# A minibinder against bacterial thioredoxin peroxidase

The binder covers a patch of loops and one short stretch of helix on bacterial thioredoxin peroxidase, an enzyme that reduces peroxides. Two helices of the 63-residue minibinder face this surface.

Target sequence: MSLLVGKKAPEFSLTAVVNGGEIVKDYSLAQFEGQKYVLLFFYPNDFSAVCPIEMHEFQANLAEFEKRNVQVIACSTDNDASHKAWLNLDKSEGGIKGITYPILADLNKTVSHNYHVLNGEWAYDEDGQLHAEGDRIALRGTFLIDRQGIVRYQSVNFFTVMRHVDDILREIDAWQYFEERGEVCPLNYVRS

Starting binder sequence: QLAAFLEEQEQRLQNILRGIKGASREEQEPALENFLDKMRRDNPVAMRKTRRRLRRMGLLPPQ

A model of the two together, with the target as the first chain:
């Protein structure tokens, strides 16, 4: 597994569902360079029991990300039609209606692969047939990408370990503190 | 374990069916095919049975 922190984030240009239902082709990372930080997070499956909980927590904190000049972007290996259908389902039914941040459709799994969050492996048997060892879906990866396109924070949680948005905000604050002041952020620093 | 898997897959299918309600055929079919493709990797027998069921319901084209 390659470490991405300190390196240029892998580029992407994918179909996205934005603003709660609008399909946009060629939604790219490059559009934010020089403009905004990006908080890119991966999740395993649309219509799962756990993923909508995280999706709604990111939405509930969207103002905190905006205050920090951070664009939140979600990504899974589901197609755009699945994303759109999930956005049409109410929260009480396990849906993500109300989510407004972009959701990328990494259908061919290349972006998940390039960010090193694609679970399992491809393997060939003696007859030359392709098999997957484990589900080839995204682990719960989280990446902070700065305005120069450099990864400054990464984490990868297994399918059963949800992320805490407050922890992610703390990581953003620590990096922005250093970027602004040239000094390591004090332990237990609280952004005012 | 198989029983828990099948219960989870049924719940996901019911949620998908609610999420595609009122969508065009061009949107419904790819959403269902996305679910079936992911199910195929976990349990191809269950996937084939589910595909046949969806065809009988008129939600996927006949074979």
């Amino acid at each position: 597994m390659s470490l991405l922190v300190g390196k240029k984030a892998p580029e992407f240009s994918l179909t996205a569902v934005v603003n709660g239902g609008e399909i946009v082709k060629d939604y790219s990372l490059a559009q934010f360079e020089g403009q905004k930080y990006v908080l890119l997070f991966f999740y395993p499956n649309d219509f799962s029991a756990v993923c909508p909980i995280e999706m709604h927590e990111f939405q509930a904190n969207l103002a905190e990300f905006e205050k920090r000049n951070v664009q939140v972007i979600a990504c899974s290996t589901d197609n755009d039609a699945s994303h759109k259908a999930w956005l049409n389902l109410d929260k009480s039914e396990g849906g993500i209606k109300g989510i407004t941040y972009p959701i990328l459709a990494d259908l061919n799994k290349t972006v998940s692969h390039n960010y090193h969050v694609l679970n399992g492996e491809w393997a060939y048997d003696e007859d030359g047939q392709l098999h997957a060892e484990g589900d080839r879906i995204a682990l719960r990866g989280t990446f902070l990408i700065d305005r120069q396109g450099i990864v400054r924070y990464q984490s990868v949680n297994f399918f059963t370990v949800m992320r805490h948005v407050d922890d992610i905000l703390r990581e953003i604050d620590a990096w922005q503190y250093f970027e602004e002041r040239g000094e390591v952020c004090p332990l237990n620093y609280v952004r005012s | 374990q198989l029983a828990a898997f099948l219960e989870e897959q049924e719940q996901r299918l019911q949620n998908i069916l609610r999420g595609i309600k009122g969508a065009s055929r061009e949107e419904q079919e790819p959403a269902l095919e996305n679910f079936l493709d992911k199910m195929r990797r976990d349990n191809p027998v269950a996937m084939r049975k589910t595909r046949r069921r969806l065809r009988r319901m008129g939600l996927l084209p006949p074979q």

All structures and outcomes here are computed rather than measured, so every statement about binding is a prediction. Each mutant is built from and compared with the reference, the best design so far, which is initially the starting binder. Substitutions are always in the binder.

## Where the two helices meet the target

What does R12Y+R18N+A31Y do, when binder R12 hydrogen-bonds to the backbone of target D46, R18 forms a salt bridge with target E93, and A31 rests on target A81?

Predicted affinity falls sharply, and the mutant has no reliable placement on the target. Lost arginine contacts or crowding by tyrosine could be responsible, but the three effects cannot be separated.

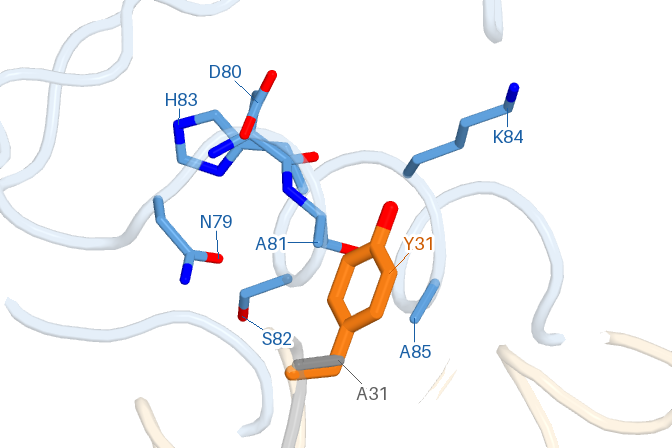
A31Y overlaid on the reference pose near target A81, S82 and A85, with the old side chain gray, the new one orange and target residues blue. Dashes in these pictures mark polar contacts in a single prediction; the text counts only contacts that most of the models share.

Binder N34 hydrogen-bonds to target D78, S82 and the backbone of N79. How does N34L fare?

It brings a large predicted loss, with no dependable bound model. Leucine is close to asparagine in size but has no side-chain hydrogen-bonding groups, which suggests that this site needs the polar amide.

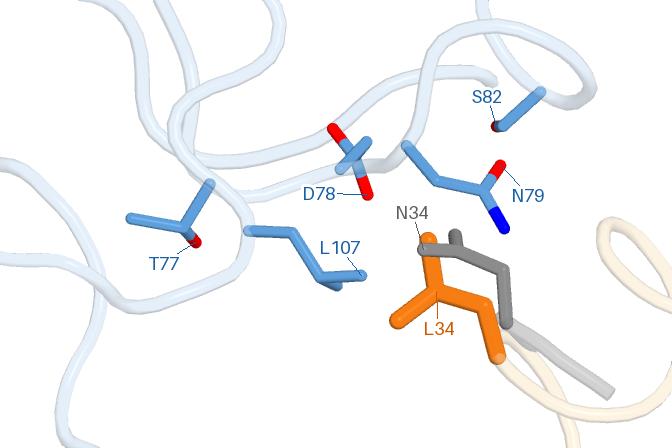
N34L beside target D78, N79 and S82.

Binder P30 lies against target A81 and makes a backbone hydrogen bond to target N79. What follows from P30R?

Computed binding goes up, and this mutant becomes the reference. R30 keeps both contacts and adds a salt bridge to target D80, the likely source of the gain. Elsewhere, binder K21 picks up a backbone hydrogen bond to target N88.

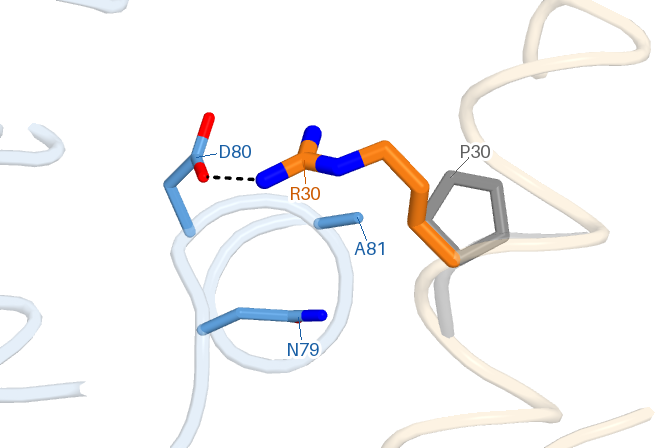
P30R beside target N79, D80 and A81.

Binder R30 now pairs with target D80, while K38 forms a salt bridge with target D78 and hydrogen-bonds to target N45, T77 and the P44 backbone. What is the effect of R30Y+K38T?

The pair is expected to hurt. Y30 stays in contact with N79 and A81 but loses the salt bridge, and the short T38 only grazes N45 and D78. Either missing charge could contribute.

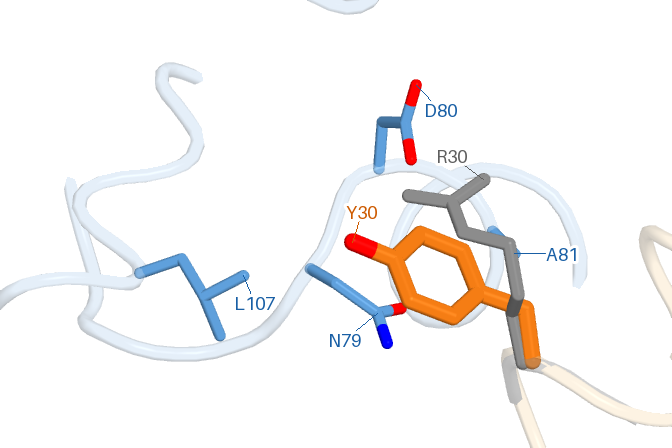
R30Y beside target N79, D80 and A81.

What happens when K38M alone changes the lysine that reaches target P44, N45, T77 and D78?

Predicted affinity holds about level, and the reference keeps K38. Methionine trades the polar network for packing against N45, and binder R41 loses a hydrogen bond to the backbone of target A132. Perhaps lysine's bonds only just repay the cost of removing its charge from water. This points toward R30Y in the previous loss, although threonine may be less well tolerated than methionine.

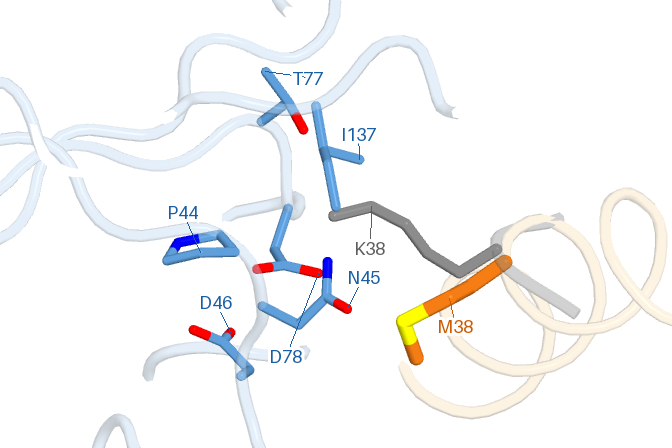
K38M among target P44, N45, T77 and D78.

How does R18Y+A31T compare, given that binder R18 pairs with target E93 and A31 touches target A81?

Computed binding goes down steeply, leaving the mutant's position uncertain. Tyrosine cannot form the salt bridge, and branched threonine may fit poorly against A81, but neither substitution is tested alone.

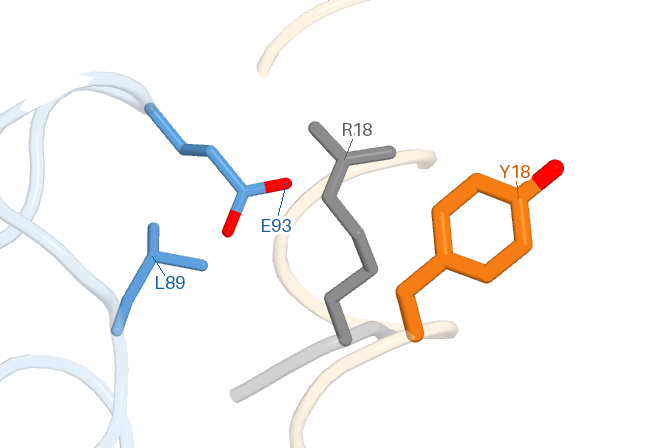
R18Y overlaid on the reference pose near target L89 and E93.

## The rim and middle of the patch

Binder D42 sits close to target D135, another negative residue. What does D42Q do?

It gives a predicted gain and is carried forward. Q42 makes only light contact with D135 in this model, so relief of charge repulsion is a likelier explanation than new packing.

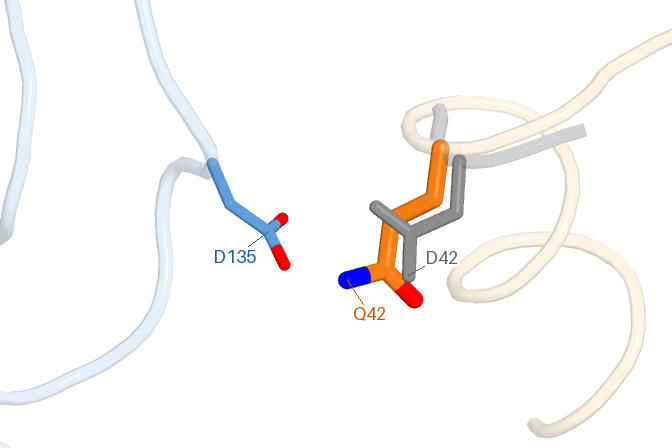
D42Q beside target D135.

In the first helix, binder N15 lies against target F47 and L89 and hydrogen-bonds to the backbone of target E93. Which way does N15R move the prediction?

Predicted affinity falls a long way. No trustworthy bound arrangement emerges, so there are no new contacts to explain the result.

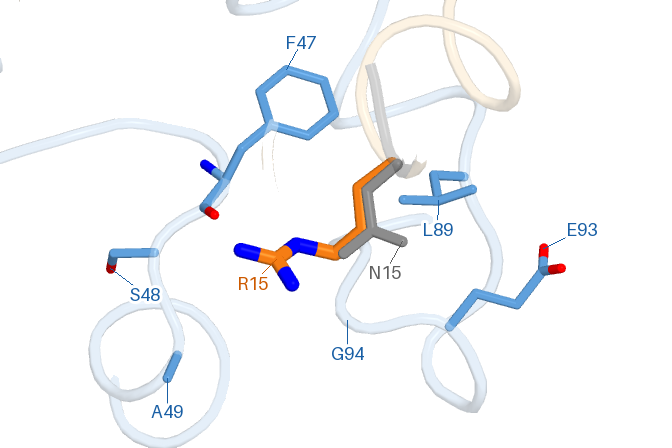
N15R overlaid on the reference pose near target F47, L89 and E93.

What comes of A31L, at the point where the binder's alanine meets target A81?

The predicted loss is large, and the model cannot place the binder with confidence. Position 31 probably has room for little more than a methyl group, which also fits the losses in the mutants carrying tyrosine or threonine there.

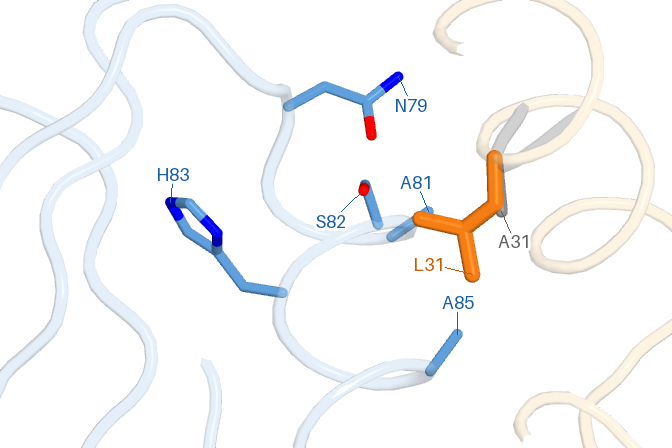
A31L overlaid on the reference pose near target A81, S82 and A85.

Binder N15 touches target F47, L89 and E93, and binder R18 forms its salt bridge with that same glutamate. How does N15R+R18K fare?

Predicted affinity rises, and both substitutions join the reference. R15 lies against F47 and L89 and hydrogen-bonds to the F47 backbone, while K18 keeps the salt bridge and also touches L89. Binder R12 and K38 gain packing against target N45 and T77 respectively, though binder R41 now sits near the like-charged target K109.

Since N15R alone is a large predicted loss, its effect depends on position 18. Two arginines one helical turn apart may crowd each other where arginine and lysine can coexist. R18K is not tested alone.

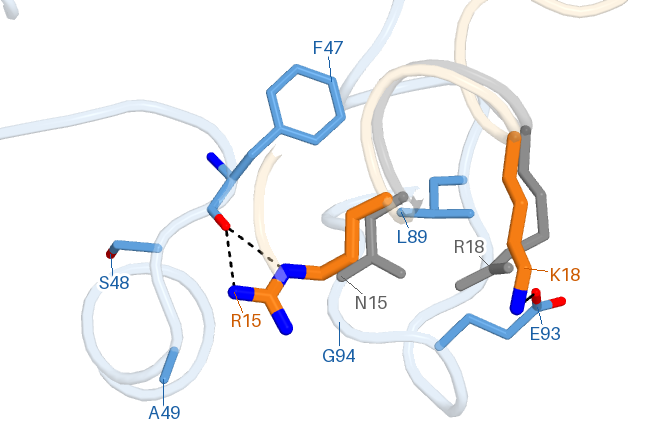
N15R+R18K beside target F47, L89 and E93.

## The target's short helix and surrounding loops

Binder K18 contacts target L89 and E93, and binder N34 nestles among target D78, N79 and S82. What does K18M+N34R do?

It is expected to hurt badly, and no convincing complex results. Methionine removes a charge, while arginine may be too long for the asparagine's site despite the acidic D78 nearby. The second idea agrees with the sensitivity seen in N34L, but either substitution could be responsible.

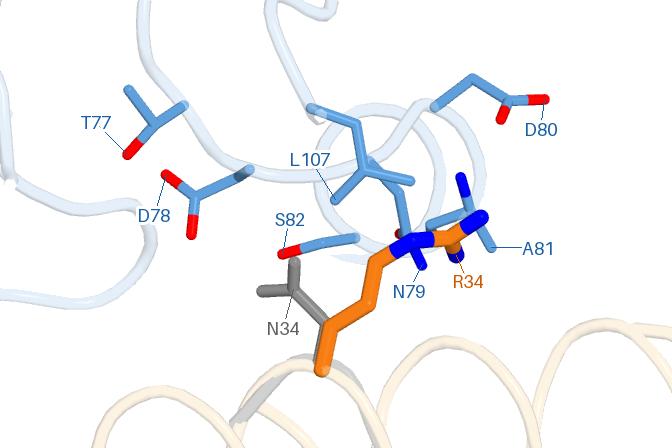
N34R overlaid on the reference pose near target D78, N79 and S82.

Binder G19 makes a backbone hydrogen bond to target N88. What is the effect of G19D?

Computed binding goes far down, with no reliable bound structure. Glycine probably lets the helix approach closely, whereas aspartate would push both bulk and charge toward the nonpolar target residues F47, A85 and L89.

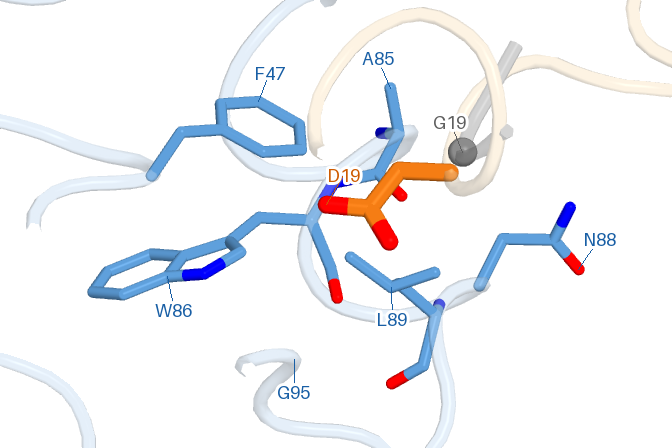
G19D overlaid on the reference pose near target F47, A85, N88 and L89.

Binder Q1 and R40 have no lasting contact with the target, and R41 lies near the positive target K109. How does Q1S+R40G+R41E compare?

The result is a predicted gain, and all three substitutions are kept. E41 forms a salt bridge with K109, and binder E27 gains packing against target K84. Turning repulsion into attraction is a plausible explanation, though no mutant separates R41E from its companions.

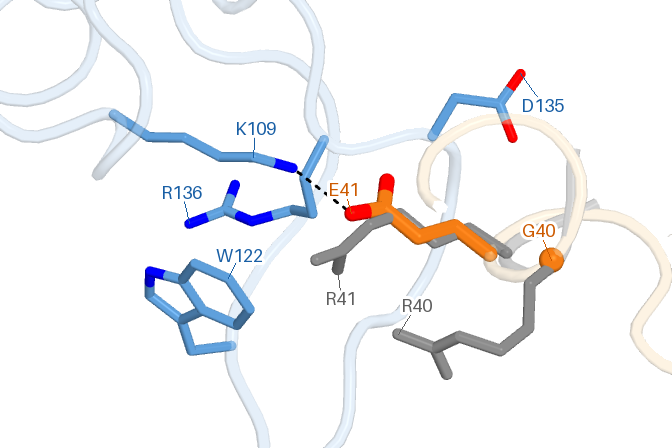
R40G+R41E with target K109, W122, D135 and R136.

What follows from R15M+G19V+R30H, when binder R15 contacts target F47 and L89, G19 bonds to target N88, and R30 engages target N79, D80 and A81?

Predicted affinity falls sharply. M15 keeps its packing but loses the hydrogen bond to F47, and H30 retains only the backbone bond to N79. V19 touches target F47, A85, N88 and L89, yet the backbone bonds from binder positions 19 and 21 to N88 disappear, as does the contact of binder K18 with L89. Binder N34 gains a hydrogen bond to target S82. The new contacts apparently fail to repay those lost, and valine may wedge the helix away, although its share is unknown.

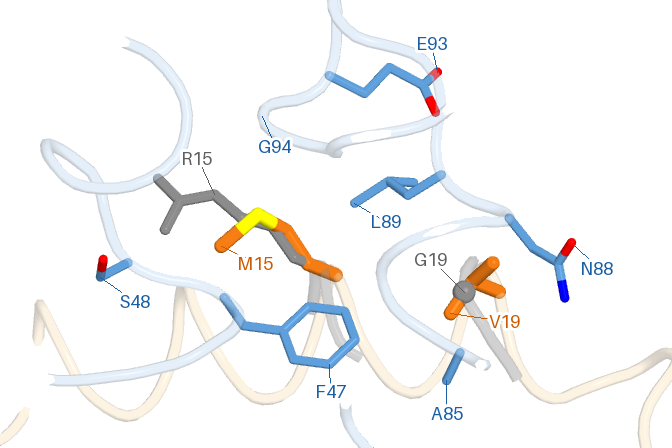
R15M+G19V beside target F47, A85, N88 and L89.

Binder R12 touches target N45 and S48 and bonds to the D46 backbone, R15 bonds to the backbone of target F47, and R30 pairs with target D80. What does R12K+R15Y+R30N do?

Computed binding goes down. K12 rests on F47 and Y15 on target L89 and E93, both without the arginines' hydrogen bonds, and N30 keeps only its backbone bond to target N79. Binder K38 gains packing against target T77 and I137 but loses its bond to target P44. The arginines' polar contacts probably matter, but this mutant cannot rank them.

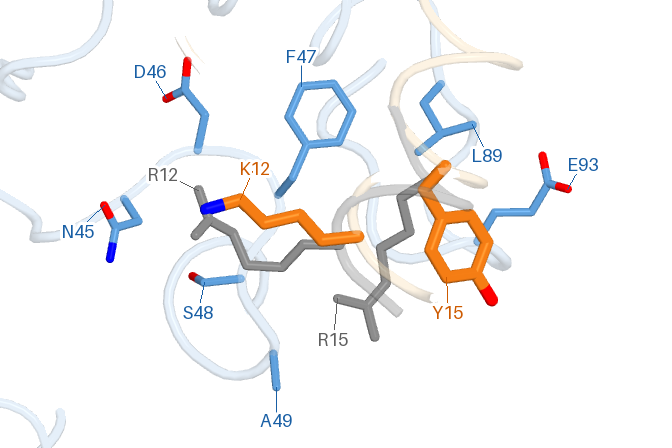
R12K+R15Y beside target D46, F47, L89 and E93.

## The whole interface

The best design carries Q1S+N15R+R18K+P30R+R40G+R41E+D42Q, a large predicted gain over the start. In its confidently modelled interface, binder Q42 hydrogen-bonds to target D135, and binder K18 rests on target L89 without the earlier salt bridge to E93.

Final binder sequence: SLAAFLEEQEQRLQRILKGIKGASREEQERALENFLDKMGEQNPVAMRKTRRRLRRMGLLPPQ

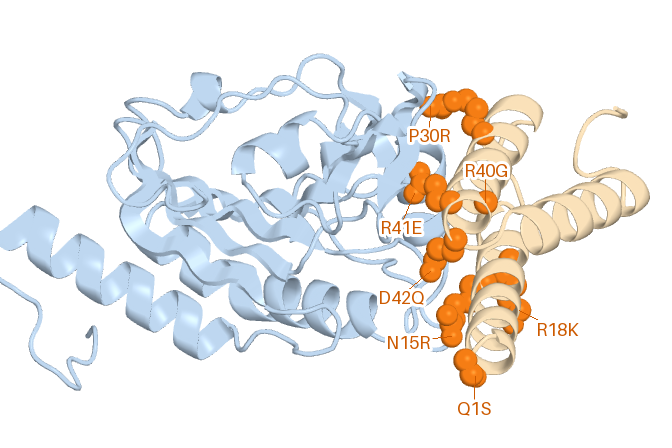
The final complex, with the target pale blue, the binder pale orange and side chains that differ from the start as orange spheres.

Along the binder's second helix, the predictions favor side chains that suit each local charge: arginine at 30 for target D80, neutral glutamine at 42 beside target D135 and, with less certainty, glutamate at 41 for target K109. Binder E27 pairs with target K84 but is never varied. In the middle of the patch, the models prefer a small alanine at 31 and a hydrogen-bonding asparagine at 34, while position 38 accepts lysine or methionine.

Along the first helix, they favor glycine at 19 beside target N88, and arginine at 15 together with lysine at 18 over target F47 and L89. Binder R12 bonds to the target's backbone and I16 also covers F47, though neither contribution is isolated. The predictions argue against larger side chains at 19 or 31, leucine at 34, arginines at both 15 and 18, and like charges facing each other at the rim.